Engineer: Which surface does this nanobody cover? The target is a bacterial helix-turn-helix domain protein: MPVIDVKATGNNIKNIIRSKGFKISDVQARCGFNTPQAIFKWMRGDAVPTIDNLIILADMFDTPIDKIIIVTRI

The starting binder is: DVQLVESGGGLVQAGGSLRLSCAASGFTFRGYRMYWGRQAPGKGREWVSGISSLGSRTAYASSVKGRFTISRDNAKNTLYLQMNNLKPEDTALYYCVKGDVRPPPSLGGIGPGSYWGQGTQVTVSS

Modelled complex:
Amino acid sequence: MPVIDVKATGNNIKNIIRSKGFKISDVQARCGFNTPQAIFKWMRGDAVPTIDNLIILADMFDTPIDKIIIVTRI
Amino acid sequence: DVQLVESGGGLVQAGGSLRLSCAASGFTFRGYRMYWGRQAPGKGREWVSGISSLGSRTAYASSVKGRFTISRDNAKNTLYLQMNNLKPEDTALYYCVKGDVRPPPSLGGIGPGSYWGQGTQVTVSS
């Protein structure tokens, strides 16, 4: 059964932000967040971005959604 | 404040070339898709070309495909349009356009939430 690996997805988002030269504040501004708290939750694996946020991240990172989320089998 | 400053327009003979530049500031340039739009005299604004945030995807209006090349230099916060084999019908005010925060799926159109610069005039004489 395929499931989203929340921890691996968070690490991947963190790695994309770093490798593509973005700051956390850039992601915060693009998503319209008043604080970076949601982004830190993603990176820790405490939450998965909403579909709306994934659309924004995909456009910002120039990266398809299926290369942002990590899916595993259980 | 978002600022988009276009340059490189001018008068050129048909068949000639121009390169337009757009200096961007006031936002994280490398995080947004960008476009060129244009407005010919007496006409509405028209999408010309689009480029994804990091340059992996580009799109062109059929009227300019093969003649124009969009590019970006994210280190310099600059958008470019190389225009070759210019025709009198390319005469227009050319705009640099910052994509919406929530863009449409396709690069093939400028969304209503996009930010337009002041434009640079391109005039192609026969």
């Amino acid at each position: 059964m395929p499931v989203i690996d929340v921890k691996a997805t968070g690490n991947n988002i963190k790695n994309i932000i770093r490798s593509k030269g973005f700051k956390i504040s850039d992601v915060q501004a693009r998503c319209g967040f008043n604080t970076p708290q949601a982004i830190f939750k993603w990176m820790r694996g405490d939450a998965v971005p909403t579909i709306d946020n994934l659309i924004i991240l995909a456009d910002m990172f120039d990266t398809p959604i299926d290369k942002i989320i990590i899916v595993t089998r259980i | 404040d978002v600022q988009l400053v276009e340059s490189g327009g001018g008068l050129v003979q048909a068949g000639g070339s121009l390169r337009l530049s757009c200096a961007a500031s006031g936002f994280t340039f490398r995080g947004y898709r960008m476009y060129w739009g244009r407005q010919a005299p007496g006409k509405g604004r028209e999408w010309v070309s689009g480029i994804s945030s990091l340059g992996s995807r580009t799109a062109y209006a059929s009227s300019v495909k093969g003649r124009f090349t969009i590019s970006r230099d994210n280190a310099k916060n600059t958008l470019y349009l190389q225009m070759n084999n210019l025709k009198p019908e390319d005469t227009a005010l050319y705009y640099c356009v910052k994509g919406d925060v929530r863009p449409p799926p396709s690069l093939g159109g400028i969304g209503p939430g996009s930010y337009w610069g002041q434009g640079t005039q391109v005039t192609v004489s026969s």

Analyst: It covers two helical stretches and their adjoining loops. One runs from the target's Lys20 through Phe22 to Asp26 and Arg30, and the other includes Ile56, Asp59, Met60 and Asp62. Numbering is sequential along each chain, with no antibody scheme. The structures and binding effects are all predictions and may be mistaken. Each design is compared with the reference, the best so far.

Engineer: Gly31Phe in the binder's CDR1: good idea or bad idea for binding?

Analyst: Bad idea; predicted binding drops sharply. The backbone hydrogen bond to the target's Arg30 survives, and the ring adds contact with its Phe22, Asp26 and Met60. But the binder's own Arg30 leaves the backbone of target Lys20 to pair with Asp26, and binder Leu54 loses Lys20 too. The ring probably crowds its neighbours.

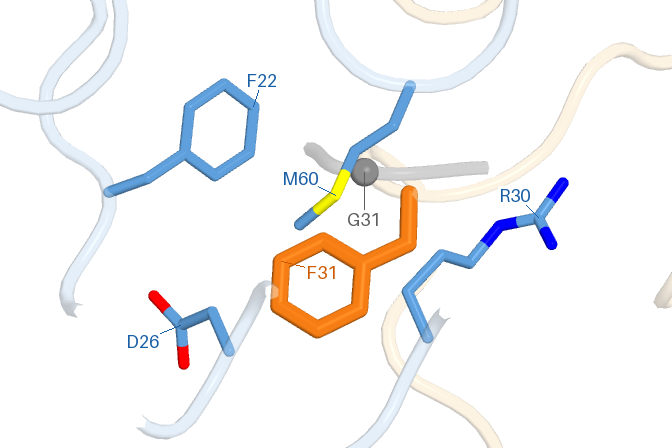
Gly31Phe beside target Phe22, Asp26, Arg30 and Met60, with the old side chain gray, the new one orange and target residues blue. Only one of the repeated predictions is pictured each time, with dashes for its possible hydrogen bonds; the description keeps to bonds found in a majority of the models.

Engineer: Is Ser53His, in CDR2, tolerated without loss of affinity?

Analyst: No, the predicted loss is large. Serine hydrogen-bonds to the backbone of target Asp59 and Met60, whereas histidine yields no reliable binding pose. A ring may not fit so close to the main chain.

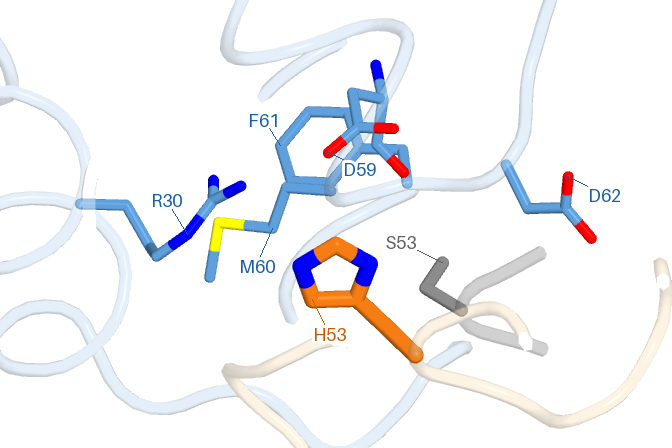
Ser53His near target Asp59, Met60, Phe61 and Asp62.

Engineer: Predict the outcome of Ser52Asn on complex formation.

Analyst: It is predicted to be strongly disfavoured. Asparagine keeps serine's hydrogen bond to target Asp62, but the backbones of binder Leu54 and Ser56 lose theirs, and binder Arg30 again trades Lys20 for Asp26. The longer side chain seems to disturb the way CDR2 cradles the carboxylate.

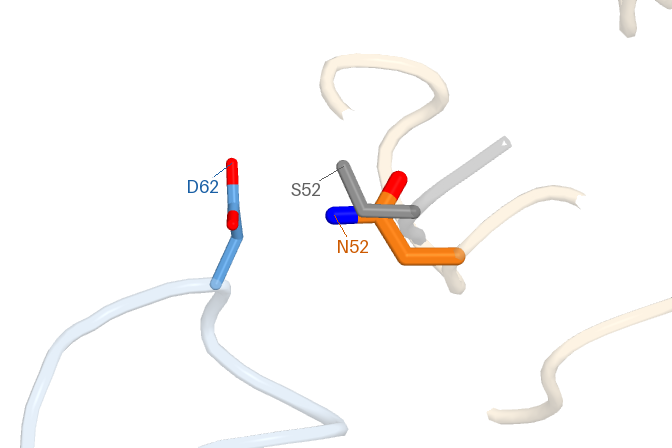
Ser52Asn beside target Asp62.

Engineer: If we introduced Arg30Thr, should we expect the binder to improve?

Analyst: No, expect a decline. Threonine still rests against target Phe22, but arginine's hydrogen bond to the Lys20 backbone is gone. It is probably too short to reach that stretch of main chain.

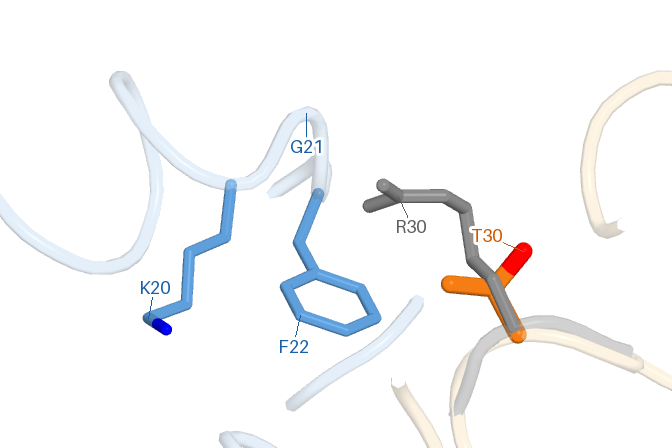
Arg30Thr near target Lys20, Gly21 and Phe22.

Engineer: Tyr32Asp in CDR1: good idea or bad?

Analyst: Bad idea; predicted binding falls steeply. Tyrosine lies against the target's Arg30, and with aspartate the complex has no dependable pose. An opposite charge sounds attractive, but this arginine may need a broad surface to lie on.

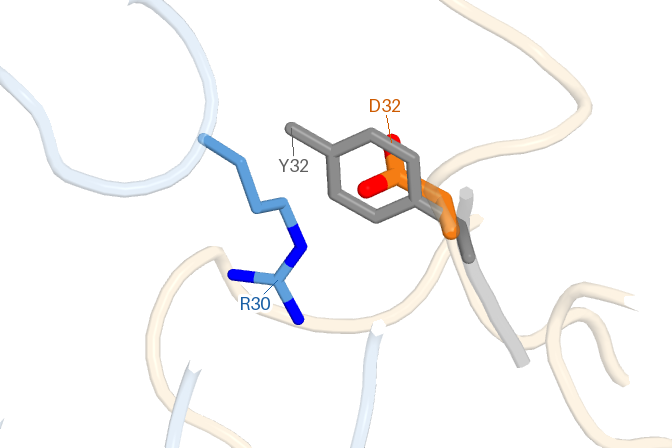
Tyr32Asp beside target Arg30.

Engineer: Is Ser53Gly tolerated?

Analyst: No, much of the predicted affinity is lost. Without the hydroxyl, the bonds to the target's Asp59 and Met60 backbone vanish, and binder Leu54 loses its backbone bond to Asp62. Being small is apparently not enough here.

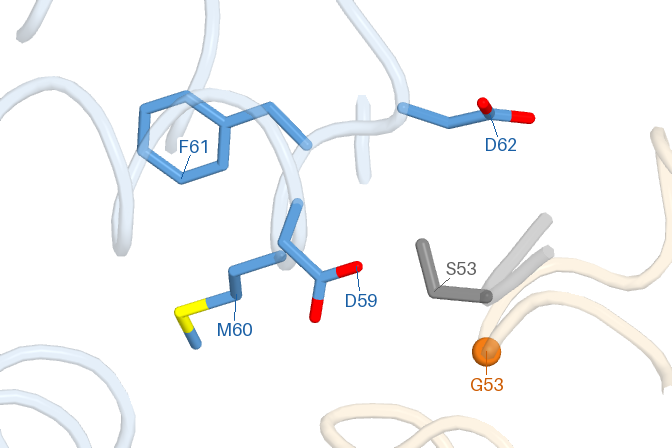
Ser53Gly near target Asp59, Met60, Phe61 and Asp62.

Engineer: What does Thr28Asn/Tyr32Asp/Ser56Tyr/Val101Tyr do to complex formation?

Analyst: It is predicted to be heavily disfavoured, with no credible pose. In the reference, Thr28 hydrogen-bonds to target Asp26, Ser56 does so to Asp62, and Tyr32 and Val101 flank the target's Arg30. Tyr32Asp does badly alone and could be enough to explain this, so the other swaps can't be judged.

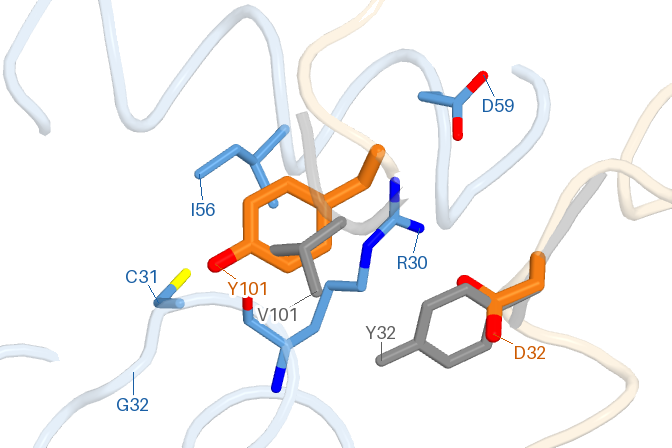
Val101Tyr and Tyr32Asp laid onto the earlier design's pose, near target Arg30, Cys31, Gly32, Ile56 and Asp59.

Engineer: Should we expect an improvement from Gly31Pro?

Analyst: No, a decline is expected. Proline keeps the backbone bond to target Arg30 and nestles against that residue, Asp26 and Met60. However, binder Arg30 switches from Lys20 to Asp26, Ser52 lets go of target Asp62, and Ser53 loses its bond to Asp59. The rigid ring may shift how both loops sit.

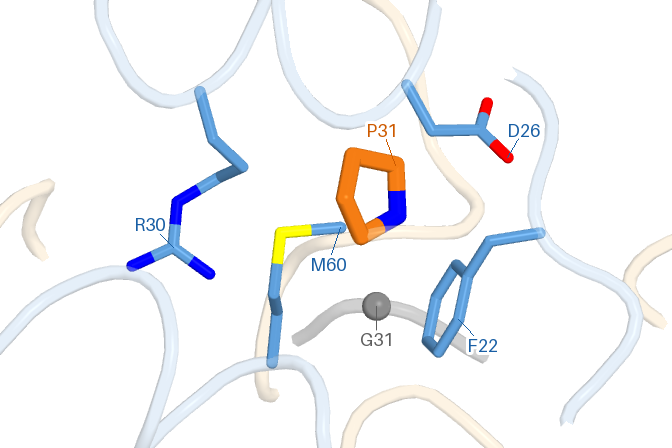
Gly31Pro among target Phe22, Asp26, Arg30 and Met60.

Engineer: And Gly31Leu, good idea or bad?

Analyst: Bad idea; predicted binding drops, though less than with phenylalanine. Leucine keeps the backbone bond and touches target Phe22, Asp26 and Arg30. Once more, binder Arg30 gives up Lys20 for a salt bridge with Asp26. The added contacts don't appear to pay for that rearrangement.

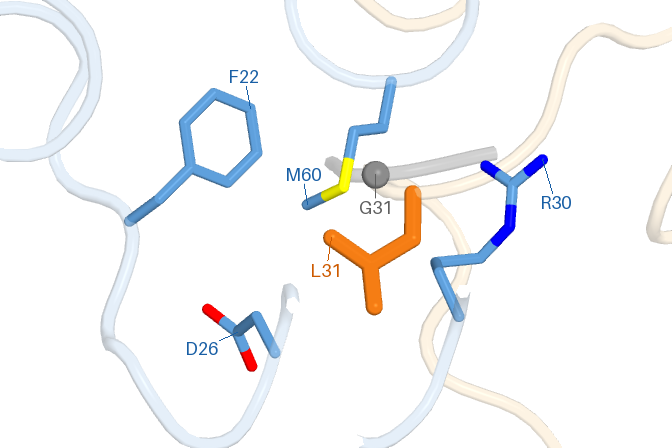
Gly31Leu among target Phe22, Asp26, Arg30 and Met60.

Engineer: Is Arg30His tolerated without loss of affinity?

Analyst: Yes, and predicted affinity even improves, so this becomes the reference. Histidine stays against target Phe22 and hydrogen-bonds to the backbone of Gly21 in place of Lys20. It plausibly supplies the bond that threonine lacks, with less flexibility to give up than arginine.

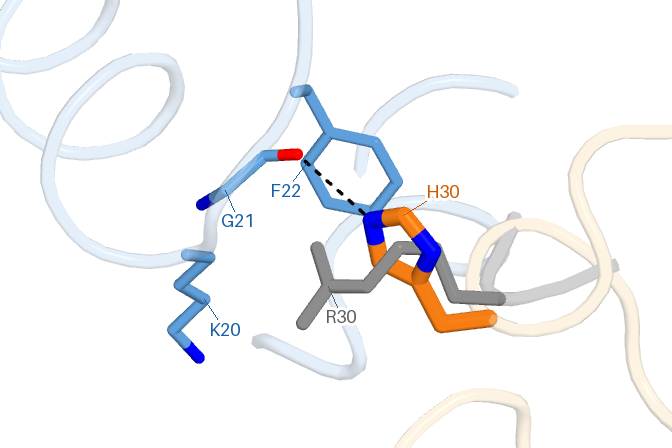
Arg30His near target Lys20, Gly21 and Phe22.

Engineer: Predict the outcome of Gly31Ser/Arg33Thr/Gly55Glu/Arg57Glu.

Analyst: Complex formation is predicted to be strongly disfavoured, and no trustworthy pose emerges. The swaps remove Arg33's salt bridge to target Asp59 and put two acids near Asp62, one replacing Gly55, whose backbone bonds to it. Repulsion is plausible, but no single swap can be blamed.

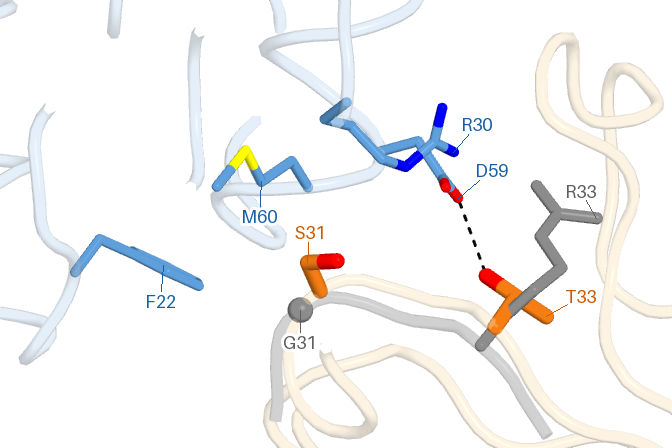
Gly31Ser and Arg33Thr near target Phe22, Arg30, Asp59 and Met60.

Engineer: If we introduced Arg102Ser in CDR3, would the binder improve?

Analyst: No, expect a decline. In this reference, the arginine leans on target Ile56 and hydrogen-bonds to the backbone of Cys31. Serine makes no lasting contact, probably for lack of reach. A new salt bridge from binder Arg57 to target Asp62 doesn't make up the difference.

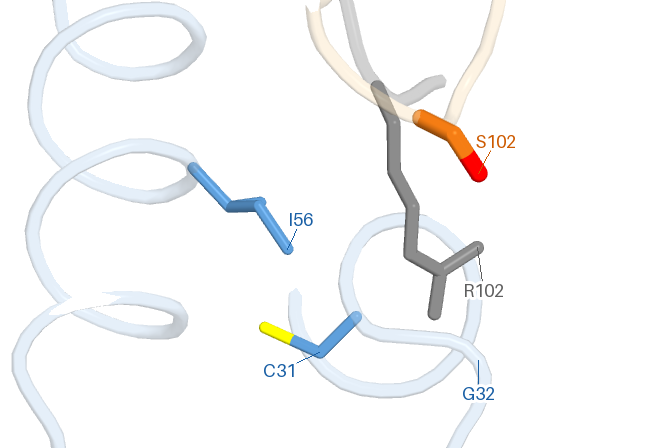
Arg102Ser near target Cys31, Gly32 and Ile56.

Engineer: Ser53Phe: good idea or bad?

Analyst: Bad idea; predicted binding drops a long way, and the pose becomes uncertain. Phenylalanine can't replace serine's bonds to the target's Asp59 and Met60 backbone. Taken with histidine and glycine, this suggests a site needing both small size and a hydrogen-bonding group.

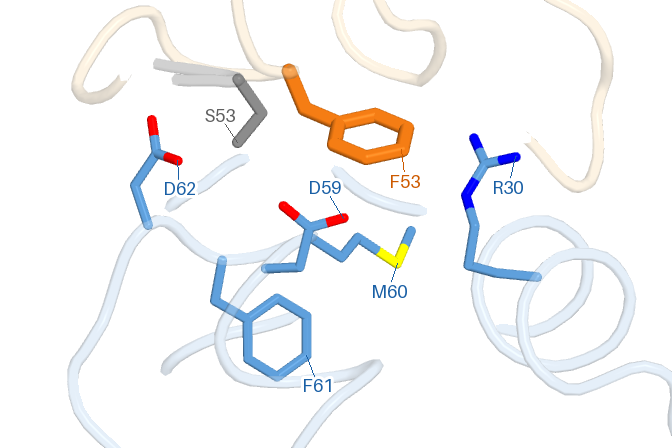
Ser53Phe near target Asp59, Met60, Phe61 and Asp62.

Engineer: Is Gly31Ala tolerated?

Analyst: Yes, and predicted affinity rises, making this the new reference. The methyl group meets target Phe22 and Met60, the backbone bond to target Arg30 stays, and no other contact is lost. It seems to fill a small hydrophobic hollow. The larger residues were paired with binder Arg30 and alanine with His30, so the comparison isn't exact.

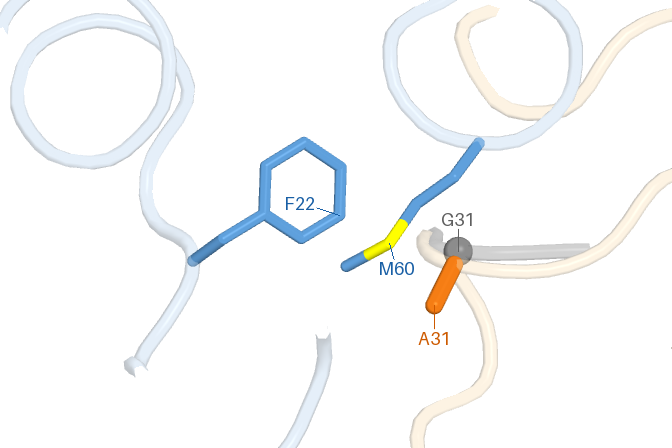
Gly31Ala beside target Phe22 and Met60.

Engineer: How does Pro103Thr affect complex formation?

Analyst: It is predicted to be disfavoured. Proline sits against target Asp59, while threonine has no steady partner. Binder Pro105 picks up target Ile55, but Val101 loses its backbone bond to the target's Arg30. Proline may be holding CDR3 in shape.

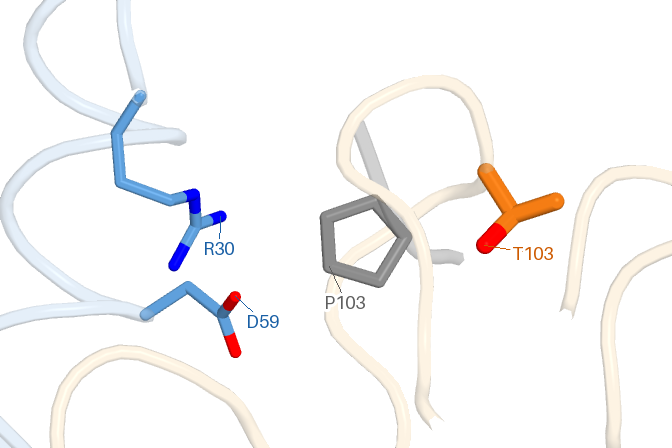
Pro103Thr near target Arg30 and Asp59.

Engineer: Should we expect Thr28Lys/His30Phe/Ser53Lys/Asp100Asn to improve the binder?

Analyst: No, expect a steep decline, with no convincing pose. The side chains that hydrogen-bond to target Asp26, Gly21, Asp59 and Met60 are all replaced, while binder Asp100 only grazes the target's Arg30. Losing Ser53 is a suspect, given the single swaps there, but it isn't isolated.

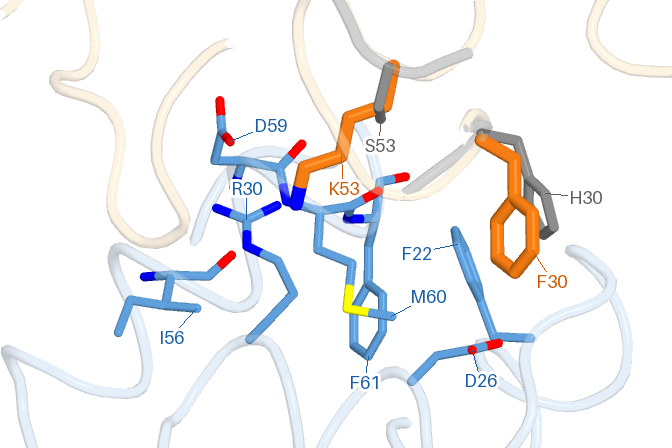
Ser53Lys and His30Phe laid onto the earlier design's pose, near target Phe22, Asp26, Arg30, Ile56, Asp59, Met60 and Phe61.

Engineer: Thr28Trp/His30Trp/Tyr32Phe/Leu54Phe: good idea or bad?

Analyst: Bad idea; predicted binding falls sharply and no pose is well supported. The original residues touch target Asp26, Gly21, Phe22, Arg30, Lys20 and Asp62. Three of the replacements are bulkier and may overfill this surface, though their effects can't be separated.

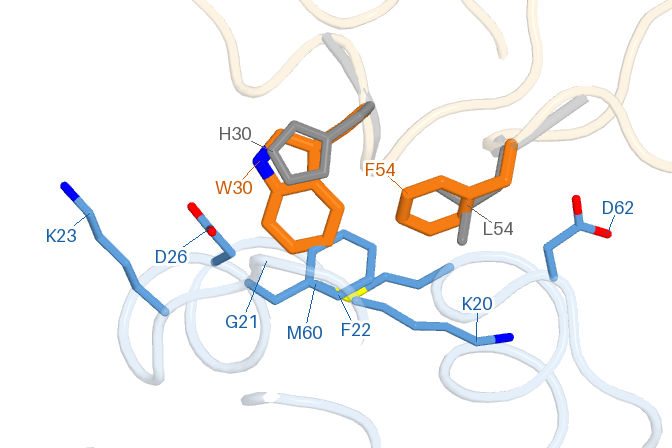
Leu54Phe and His30Trp laid onto the earlier design's pose, near target Lys20, Gly21, Phe22, Lys23, Asp26, Met60 and Asp62.

Engineer: Is Val101Ala/Arg102Phe/Pro105Ala/Gly109Ser tolerated without loss of affinity?

Analyst: Yes, predicted affinity improves, and all four swaps pass into the reference. Where arginine lies on target Ile56, Phe102 spreads across Asp52, Ile55 and Ile56, and binder Pro103 also reaches Ile55. Ala101 gives up valine's packing on target Arg30 but keeps the backbone bond. Binder positions 105 and 109 have no steady contact before or after. A ring covering two isoleucines is an appealing explanation, but the gain belongs to the set.

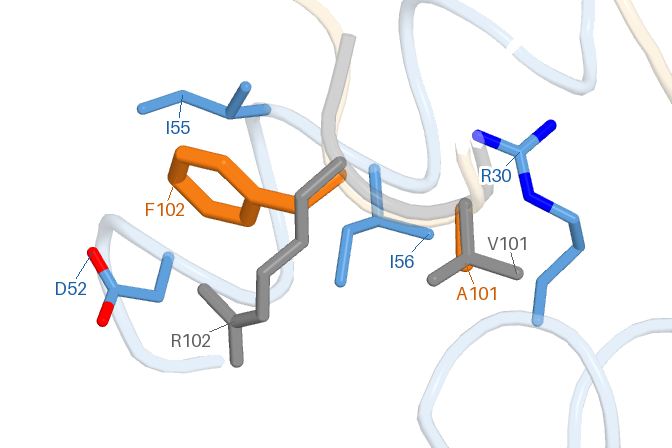
Arg102Phe and Val101Ala near target Arg30, Asp52, Ile55 and Ile56.

Engineer: Predict the outcome of Pro103Leu.

Analyst: Complex formation is predicted to be disfavoured. Leucine loses proline's contacts with target Ile55 and Asp59, and binder Phe102 comes away from Asp52, Ile55 and Ile56. As with threonine, a neighbour suffers, which suggests that proline positions the loop.

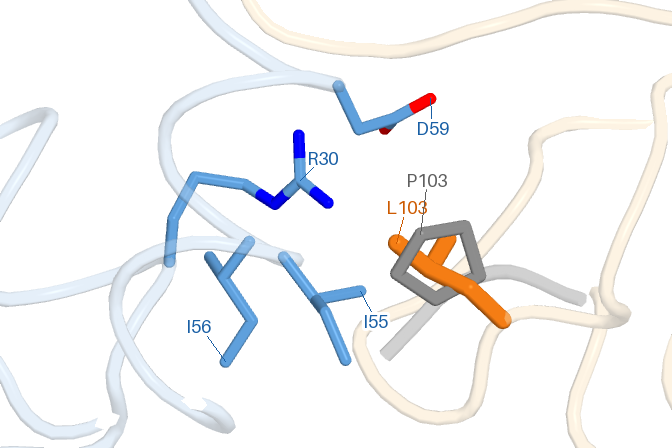
Pro103Leu near target Arg30, Ile55, Ile56 and Asp59.

Engineer: Which design comes out best overall?

Analyst: The one carrying Arg30His/Gly31Ala/Val101Ala/Arg102Phe/Pro105Ala/Gly109Ser. It is predicted to bind far better than the start, with a confidently modelled interface. Its sequence is: DVQLVESGGGLVQAGGSLRLSCAASGFTFHAYRMYWGRQAPGKGREWVSGISSLGSRTAYASSVKGRFTISRDNAKNTLYLQMNNLKPEDTALYYCVKGDAFPPASLGSIGPGSYWGQGTQVTVSS

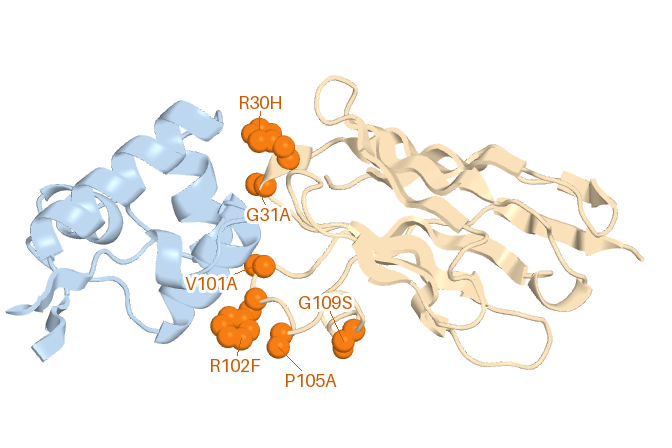
The whole final complex, with the target pale blue, the binder pale orange and side chains that differ from the start as orange spheres.

Engineer: So what does this target want from a binder?

Analyst: In CDR1, the predictions favour histidine at 30, bonding to the target's Gly21 backbone beside Phe22, and alanine at 31, against Phe22 and Met60. They keep Tyr32 on the target's Arg30, Thr28 on Asp26 and Arg33 on Asp59, though the last two are never swapped alone.

In CDR2, they favour small hydroxyl side chains: Ser53 for the target's Asp59 and Met60 backbone, and Ser52 for Asp62. That carboxylate is also held by the backbone of binder residues 54 to 56, the Ser56 side chain and, in the final model, Arg57.

In CDR3, they favour a backbone bond from 101 to the target's Arg30, a large side chain at 102 over the isoleucines (phenylalanine in the best design), and proline at 103 to support it.

They argue against bulk or proline at binder position 31, aspartate at 32, lengthening Ser52, replacing Ser53 or Pro103, and short side chains at 30 or 102. Extra contacts appear to help when the surrounding hydrogen bonds stay in place.